Editing an antibody Fv against an immunity protein 45 domain

The target was an immunity protein 45 domain-containing protein from Hyphomicrobiales, possibly just one domain of it.

Target sequence: MSLIRLADWPDSMIYTGMRLRFPAILPYEDWVEFMLVVIPDQENALLVATGYKAGRIPQVLPPDAGPTGAVSCKWLMENWTKWVFPSTPPEQVWVVPAADPPSAAQ

The binder was an antibody Fv with heavy (HC) and light (LC) variable domains.

Starting design: VH: QVQLVQSGAEVAKPGTSVKLSCKASGYTFTDYYIQWVKQRPGQGLEWIGTISPKTGMAGYAQKFQGKATLTADKSSKTVYMHLSSLASEDSAVYYCARAELRDKDGFGYWGQGTSVTVSS VL: DIVMTQSHLSMSTSLGDPVSITCKASQDIYDDLAWYQQKPGQSPRRLIYSATKRSIGVPDRFTGSGAGTDFTFTISSVQAEDLAVYYCQQLLTLPFTFGGGTKLEIK

The two are predicted to dock like this:
Amino acid sequence: MSLIRLADWPDSMIYTGMRLRFPAILPYEDWVEFMLVVIPDQENALLVATGYKAGRIPQVLPPDAGPTGAVSCKWLMENWTKWVFPSTPPEQVWVVPAADPPSAAQ
Amino acid sequence: QVQLVQSGAEVAKPGTSVKLSCKASGYTFTDYYIQWVKQRPGQGLEWIGTISPKTGMAGYAQKFQGKATLTADKSSKTVYMHLSSLASEDSAVYYCARAELRDKDGFGYWGQGTSVTVSS
Amino acid sequence: DIVMTQSHLSMSTSLGDPVSITCKASQDIYDDLAWYQQKPGQSPRRLIYSATKRSIGVPDRFTGSGAGTDFTFTISSVQAEDLAVYYCQQLLTLPFTFGGGTKLEIK
């Protein structure tokens, strides 16, 4: 299954449950995934999905990033180094789709 | 013993650049990230950036994007910080520090600091 | 960027008394916090990591507590050699920002 880069993602938005996979440095491993989640007060956030920091929320995103439950790909590309992770250019970010529902999708 | 030895004091004119060094010893150089921290006279600590000596990948605080560039030389076990377009606000002591492994947070070992003075 | 706030620029105490220095994060940083001591003319020294764990060789009088957004560094019985500036630092995500520092003065 081939992943698509954030820069080439065909939808304008990333939705909750989708993950952003990118090469990283401290405090993460050589690769990390951040998952888009919604936290209290209807805020979008990025939760670490992999590695030692898994389950922590390093980033709470501003309303400019998108409506609750969705974040603009354009906003992510333009704001990646300030808001998400400064060492990784957004061109090196891959989108991991949400997993299929285990039984209901059949 | 883990040791970080920094280069000597620098005096520079505005608009020029300097390159500071941090030589590591007493551990496997490629296993640990090196951090850089700025401290102006009488001021607090300010995080500049970090570099992996293993991969050369670096990350910077937004304030230092374009101002500071970090590189590493595996053969000499040395990390360098290049400061460009020097101005009076760049006059400071600059520290290098080693980040601990992922199970340990923070900067466990620090260099002695390098003083940079930008004079007109 | 995660802003780390130390509300007191300085604190005065007497030898043998306890002192507590506070640090507040602009968002939940869990226990990803370190405390540093910088004595006059010296490089910083890490005293506490993971909010509560002492670095090797750090005396028992130094403790860290807290999680989330509110953190406290305590010296249970201040000694003369504890005259220094104390900094907190978050290590949840880049940039690894420091607090502004709290200078401990001894009356």

The site on the target consisted mostly of loops, around Pro23 to Asp30, Tyr52 to Pro58, and Val84 to Thr88. All structures and binding effects here were computed, and none was measured. Numbering runs sequentially along each chain, not by an antibody scheme, and residues without an HC or LC label are the target's. Each trial edited the reference, meaning the best design so far.

Trial 1. LC p.Asp32Ser replaced a residue salt-bridged to Lys53 and Arg56, and LC p.Leu91Ile one whose backbone hydrogen-bonded to Lys53. Introducing them lowered the predicted affinity. The complex could not be modelled reliably. Losing an acid beside basic residues was a plausible cause, though neither edit was tested alone.

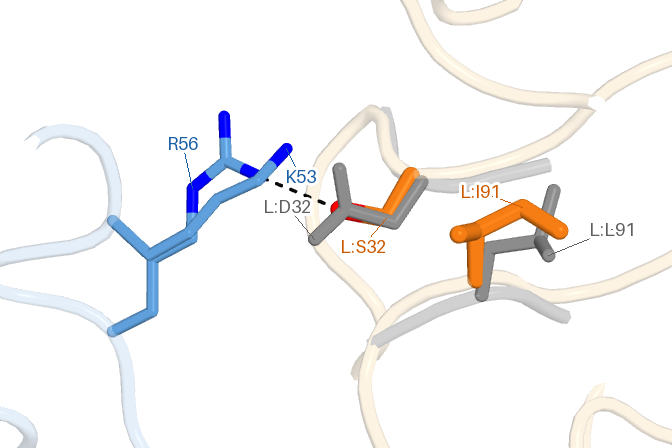
LC p.Asp32Ser and LC p.Leu91Ile with Lys53 and Arg56, showing old side chains in gray, new ones in orange and target residues in blue. The close-ups each come from a single predicted structure, whose polar contacts are dashed; some don't hold up in repeat predictions, and the text doesn't count them.

Trial 2. HC p.Ala58Pro changed a residue that grazed Ile25 and Ser87, and LC p.Leu92Tyr one that lay against Arg56 and Pro58. With this pair, the binder ended up binding far worse in the prediction. No dependable arrangement emerged. Proline may have strained the backbone, or tyrosine crowded the interface.

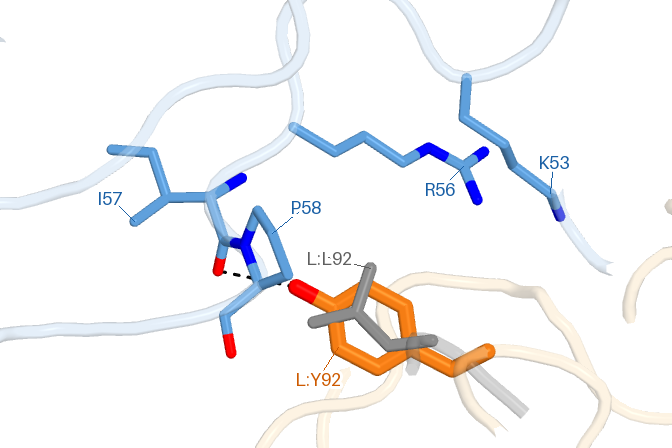
LC p.Leu92Tyr with Lys53, Arg56, Ile57 and Pro58.

Trial 3. HC p.Tyr33Ile removed a ring resting on Ile25 and Leu26, while LC p.Thr93Leu altered a contact with Pro58. Binding was evaluated for these edits, which were predicted to hurt it. HC Ile33 kept only Leu26, LC Leu93 merely brushed Pro58 and Gln59, and LC Leu91 lost its hydrogen bond. New HC contacts with Ile25 and Pro23 apparently did not compensate.

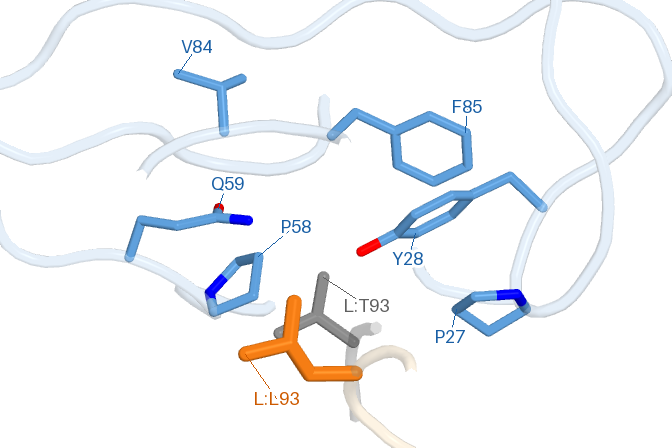
LC p.Thr93Leu with Pro27, Tyr28, Pro58, Gln59, Val84 and Phe85.

Trial 4. LC p.Tyr30Gly removed a side chain from a residue that touched Arg56 and hydrogen-bonded to the Ile57 backbone. LC p.Leu94Met changed one nestled among Ile25, Pro27, Phe85 and Pro86. So edited, the binder was expected to bind less readily. LC Gly30 made no lasting contact and LC Met94 missed Pro27, and either loss could have mattered.

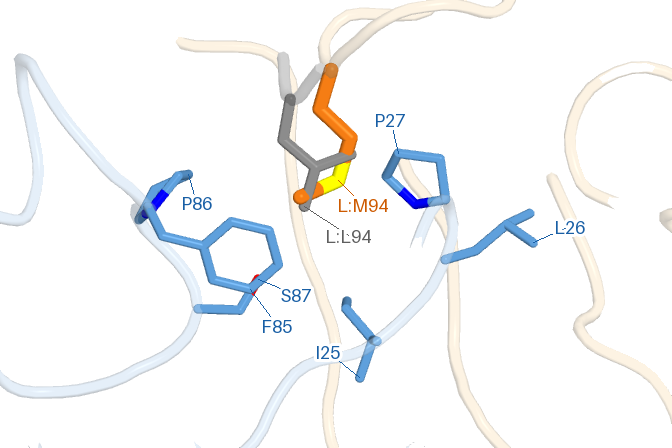
LC p.Leu94Met with Ile25, Leu26, Pro27, Phe85, Pro86 and Ser87.

Trial 5. LC p.Leu92Lys replaced the leucine lying against Arg56 and Pro58. Introduced into this binder, it was a large setback for predicted binding. The binder could not be placed with confidence. A positive charge near Arg56, in place of a compact hydrophobic group, probably suited this spot poorly.

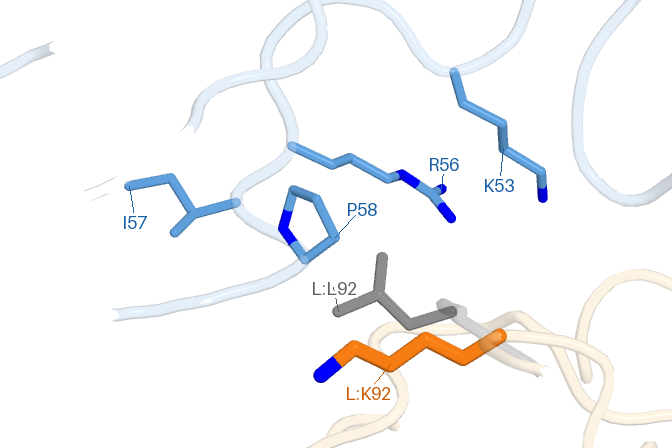
LC p.Leu92Lys with Lys53, Arg56, Ile57 and Pro58.

Trial 6. LC p.Asp28Ser changed a residue that only skimmed Ile57. Introducing it kept the predicted affinity about the same, and the reference stood. The serine skimmed Ile57 too, suggesting that this peripheral acid contributed little.

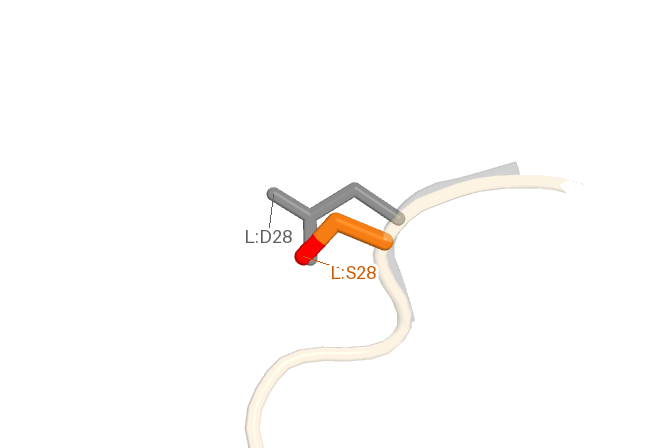
LC p.Asp28Ser, with no target residue near enough to be drawn.

Trial 7. HC p.Tyr33Gln replaced the ring on Ile25 and Leu26, and HC p.Gly59Phe added bulk where glycine had grazed Ile25 and Ser87. As for these edits, the binder ended up with worse computed binding. HC Gln33 kept its neighbours and HC Phe59 reached Pro86 and Ser87, but LC Leu94 lost Ile25 and Phe85. The new ring may have displaced it.

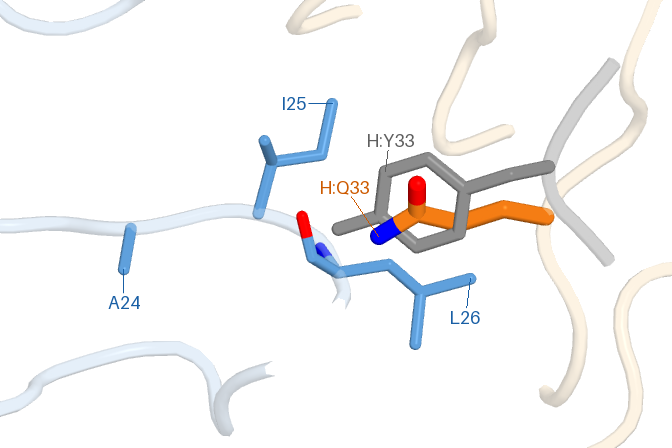
HC p.Tyr33Gln with Ala24, Ile25 and Leu26.

Trial 8. HC p.Tyr33Val and HC p.Gly59His revisited the tyrosine on Ile25 and Leu26 and the glycine near Ile25 and Ser87. On evaluation, they hurt predicted binding. HC Val33 retained its partners, and HC His59 touched Pro86 and hydrogen-bonded to Ser87. However, LC Leu94 lost Ile25 and LC Thr93 lost Pro58, again hinting that bulk at HC 59 disturbed the light chain.

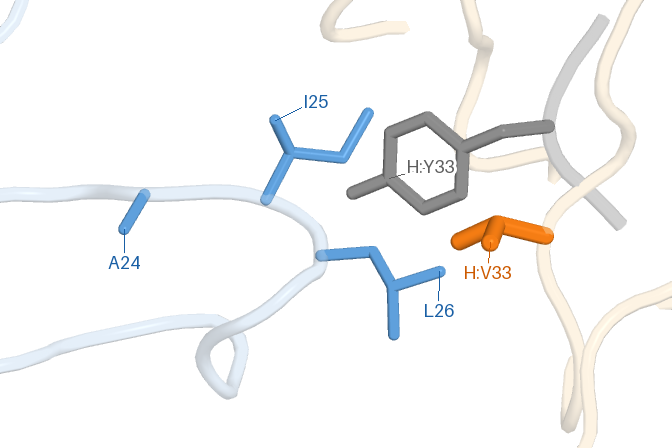
HC p.Tyr33Val with Ala24, Ile25 and Leu26.

Trial 9. LC p.Thr93Ile changed the residue against Pro58, and LC p.Phe96Leu the one against Leu26 and Pro27. Carrying both, the binder was predicted to bind more readily and became the reference. Both positions kept their partners, while HC Thr50 and HC Ala99 gained Leu26 and HC Met57 gained Pro23. Isoleucine may have suited the nonpolar proline, or the smaller leucine may have let the heavy chain approach.

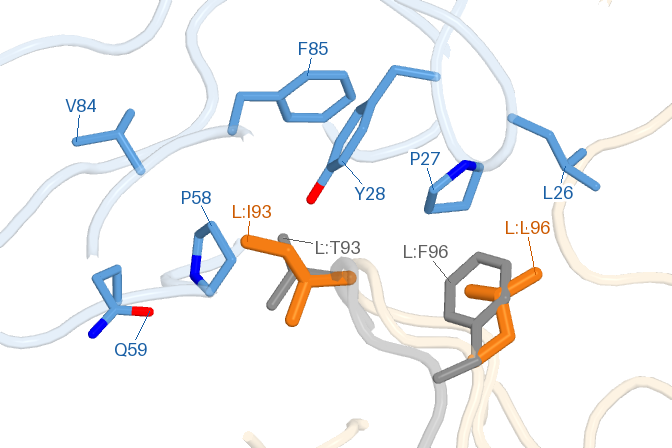
LC p.Thr93Ile and LC p.Phe96Leu with Leu26, Pro27, Tyr28, Pro58, Gln59, Val84 and Phe85.

Trial 10. HC p.Ala99Leu enlarged a residue touching Leu26, and HC p.Arg102Asn shortened one touching Tyr52. Together they were an improvement for modelled binding and were carried forward. Both contacts persisted, and HC Leu101 gained Tyr28 and Glu29, although HC Phe107 lost Leu26. Fuller burial of Leu26 or less positive charge near Lys53 could have explained the gain.

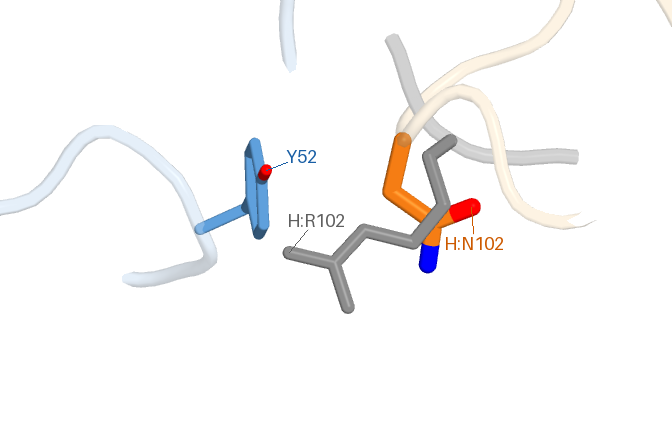
HC p.Arg102Asn with Tyr52.

Trial 11. HC p.Leu99Gly removed a side chain on Leu26, and LC p.Leu96Phe reverted a residue now only brushing Leu26 and Pro27. Introducing them lowered the computed affinity. LC Phe96 lay against both, but HC Gly99 had no stable contact, and HC Met57 lost Pro23, Ala24 and Ser87. The ring apparently could not replace the heavy chain's lost packing.

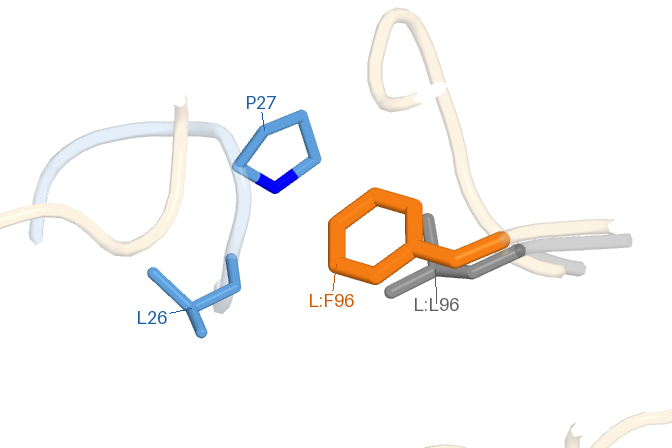
LC p.Leu96Phe with Leu26 and Pro27.

Trial 12. HC p.Leu101Val shortened a side chain that met Pro27, Tyr28 and Glu29. With this edit, the binder ended up binding worse in the model. Yet valine kept those partners and added Tyr52, while HC Tyr33 gained hydrogen bonds to Asp30 and the Tyr28 backbone. The contacts did not explain the result.

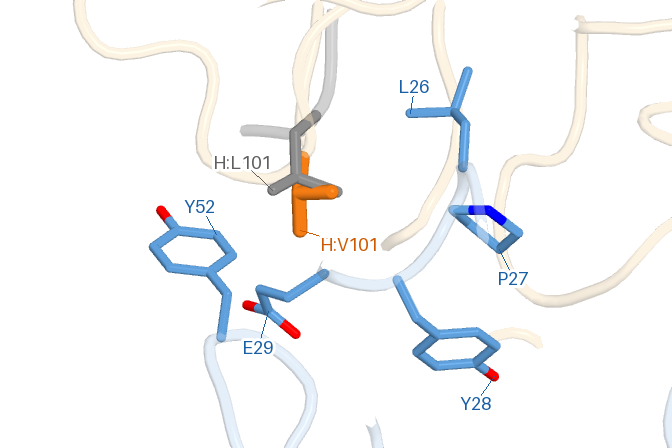
HC p.Leu101Val with Leu26, Pro27, Tyr28, Glu29 and Tyr52.

Trial 13. LC p.Leu91Phe changed a residue that by then only grazed Pro27 and Lys53. Binding was evaluated for this edit, which helped in the prediction and gave a new reference. The backbone hydrogen bond to Lys53 returned, so the ring may have acted indirectly by positioning its loop.

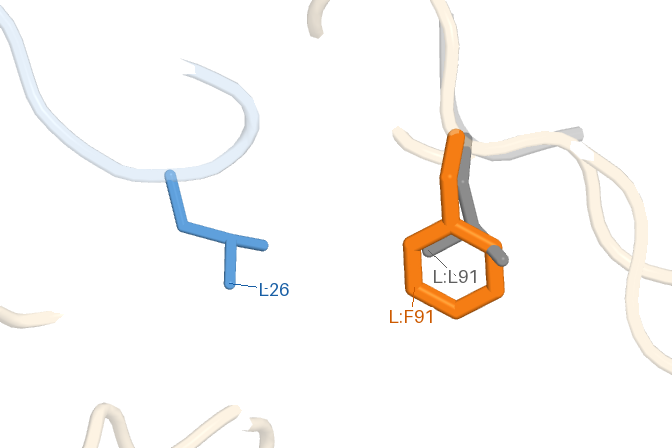
LC p.Leu91Phe with Leu26.

Trial 14. LC p.Asp31Trp removed an acid paired with Arg56, and LC p.Asp32Gln one paired with Lys53 and Arg56. The edited binder was expected to bind far less readily. No trustworthy complex was obtained. As in trial 1, the likely problem was that neutral side chains could not balance this basic patch.

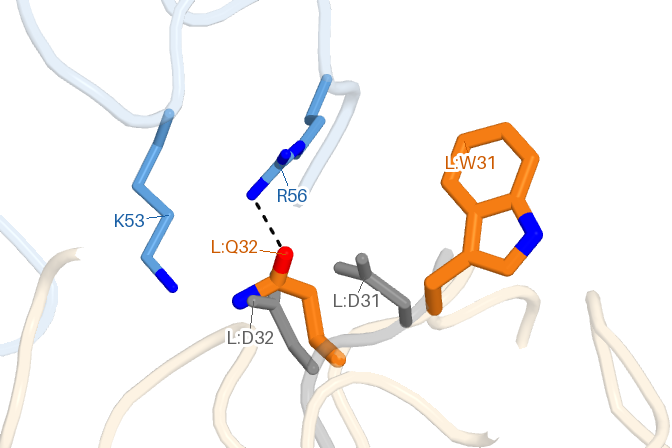
LC p.Asp32Gln and LC p.Asp31Trp with Lys53 and Arg56.

Trial 15. HC p.Tyr33Lys replaced the ring on Ile25 and Leu26, and LC p.Tyr30Trp the one that met Arg56 and hydrogen-bonded to the Ile57 backbone. Introduced together, they were a large predicted setback. HC Lys33 added a salt bridge to Asp30 and a hydrogen bond to the Tyr28 backbone. But LC Trp30 lacked the Ile57 hydrogen bond, HC Leu101 lost Tyr28 and Glu29, and LC Leu94 lost Pro86. These losses probably outweighed the gains.

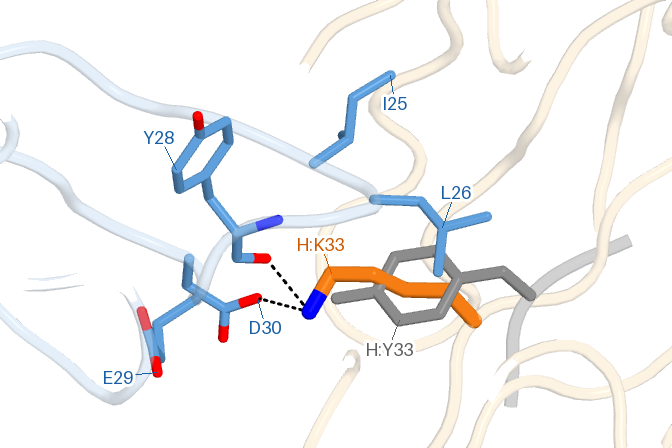
HC p.Tyr33Lys with Ile25, Leu26, Tyr28, Glu29 and Asp30.

Trial 16. HC p.Ser52Asp changed a residue skimming Ile25, and LC p.Leu94Val the leucine among Ile25, Pro27, Phe85 and Pro86. Introducing them sharply lowered the predicted affinity. HC Asp52 sat close to Asp30, and LC Val94 reached only Pro86. Charge repulsion and an underfilled hydrophobic patch were both plausible causes.

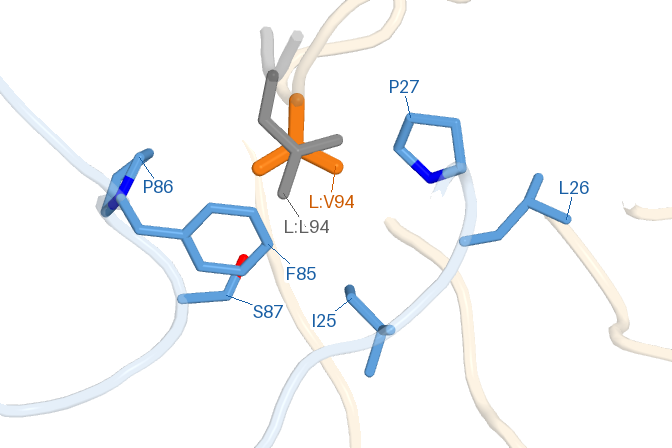
LC p.Leu94Val with Ile25, Leu26, Pro27, Phe85, Pro86 and Ser87.

Trial 17. HC p.Ala58Gly trimmed a residue in glancing contact with Ile25 and Ser87. The binder ended up with predicted binding about as good as before, and the edit was not kept. Glycine made the same faint contacts, so the methyl group seemed dispensable.

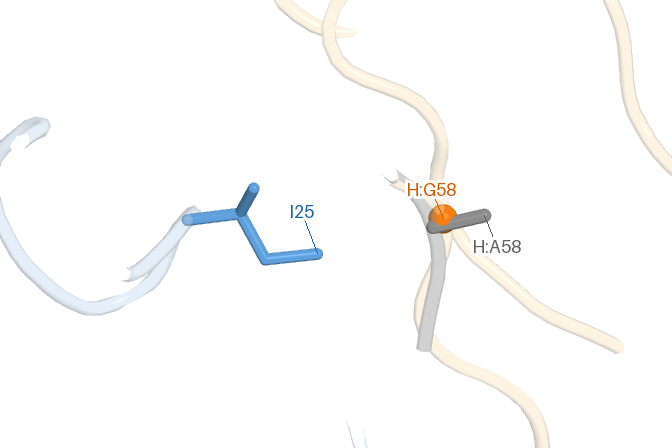
HC p.Ala58Gly with Ile25.

The best design was the reference from trial 13, predicted to bind far better than the start and with a confidently modelled interface. It carried HC p.Ala99Leu, HC p.Arg102Asn, LC p.Leu91Phe, LC p.Thr93Ile and LC p.Phe96Leu.

Final design: VH: QVQLVQSGAEVAKPGTSVKLSCKASGYTFTDYYIQWVKQRPGQGLEWIGTISPKTGMAGYAQKFQGKATLTADKSSKTVYMHLSSLASEDSAVYYCARLELNDKDGFGYWGQGTSVTVSS VL: DIVMTQSHLSMSTSLGDPVSITCKASQDIYDDLAWYQQKPGQSPRRLIYSATKRSIGVPDRFTGSGAGTDFTFTISSVQAEDLAVYYCQQFLILPLTFGGGTKLEIK

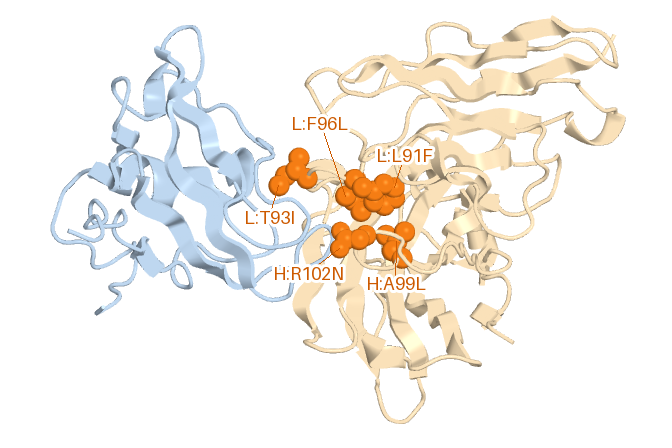
The whole final complex, with the target in pale blue, the binder in pale orange and side chains differing from the start as orange spheres.

At the target's basic patch, Lys53 and Arg56, the predictions favored aspartates at LC 31 and 32, tyrosine at LC 30 and leucine at LC 92. Phenylalanine at LC 91 supported a backbone hydrogen bond to Lys53. The nonpolar surface of Ile25, Leu26, Pro27, Pro58, Phe85 and Pro86 was best served by HC Tyr33, HC Met57, HC Leu99, LC Ile93, LC Leu94 and LC Leu96. HC Leu101 and HC Asn102 covered Tyr52, and HC Lys54 paired with Asp30.

The predictions argued against neutralizing LC 31 and 32, placing like charges near Arg56 or Asp30, adding bulk at HC 59, and shortening LC 94 or HC 101. Only the preferences at LC 91, LC 92 and HC 101 came from single edits, so the rest remained less certain. Throughout, the predictions favored preserving the fit across both chains over gaining a new contact at its expense.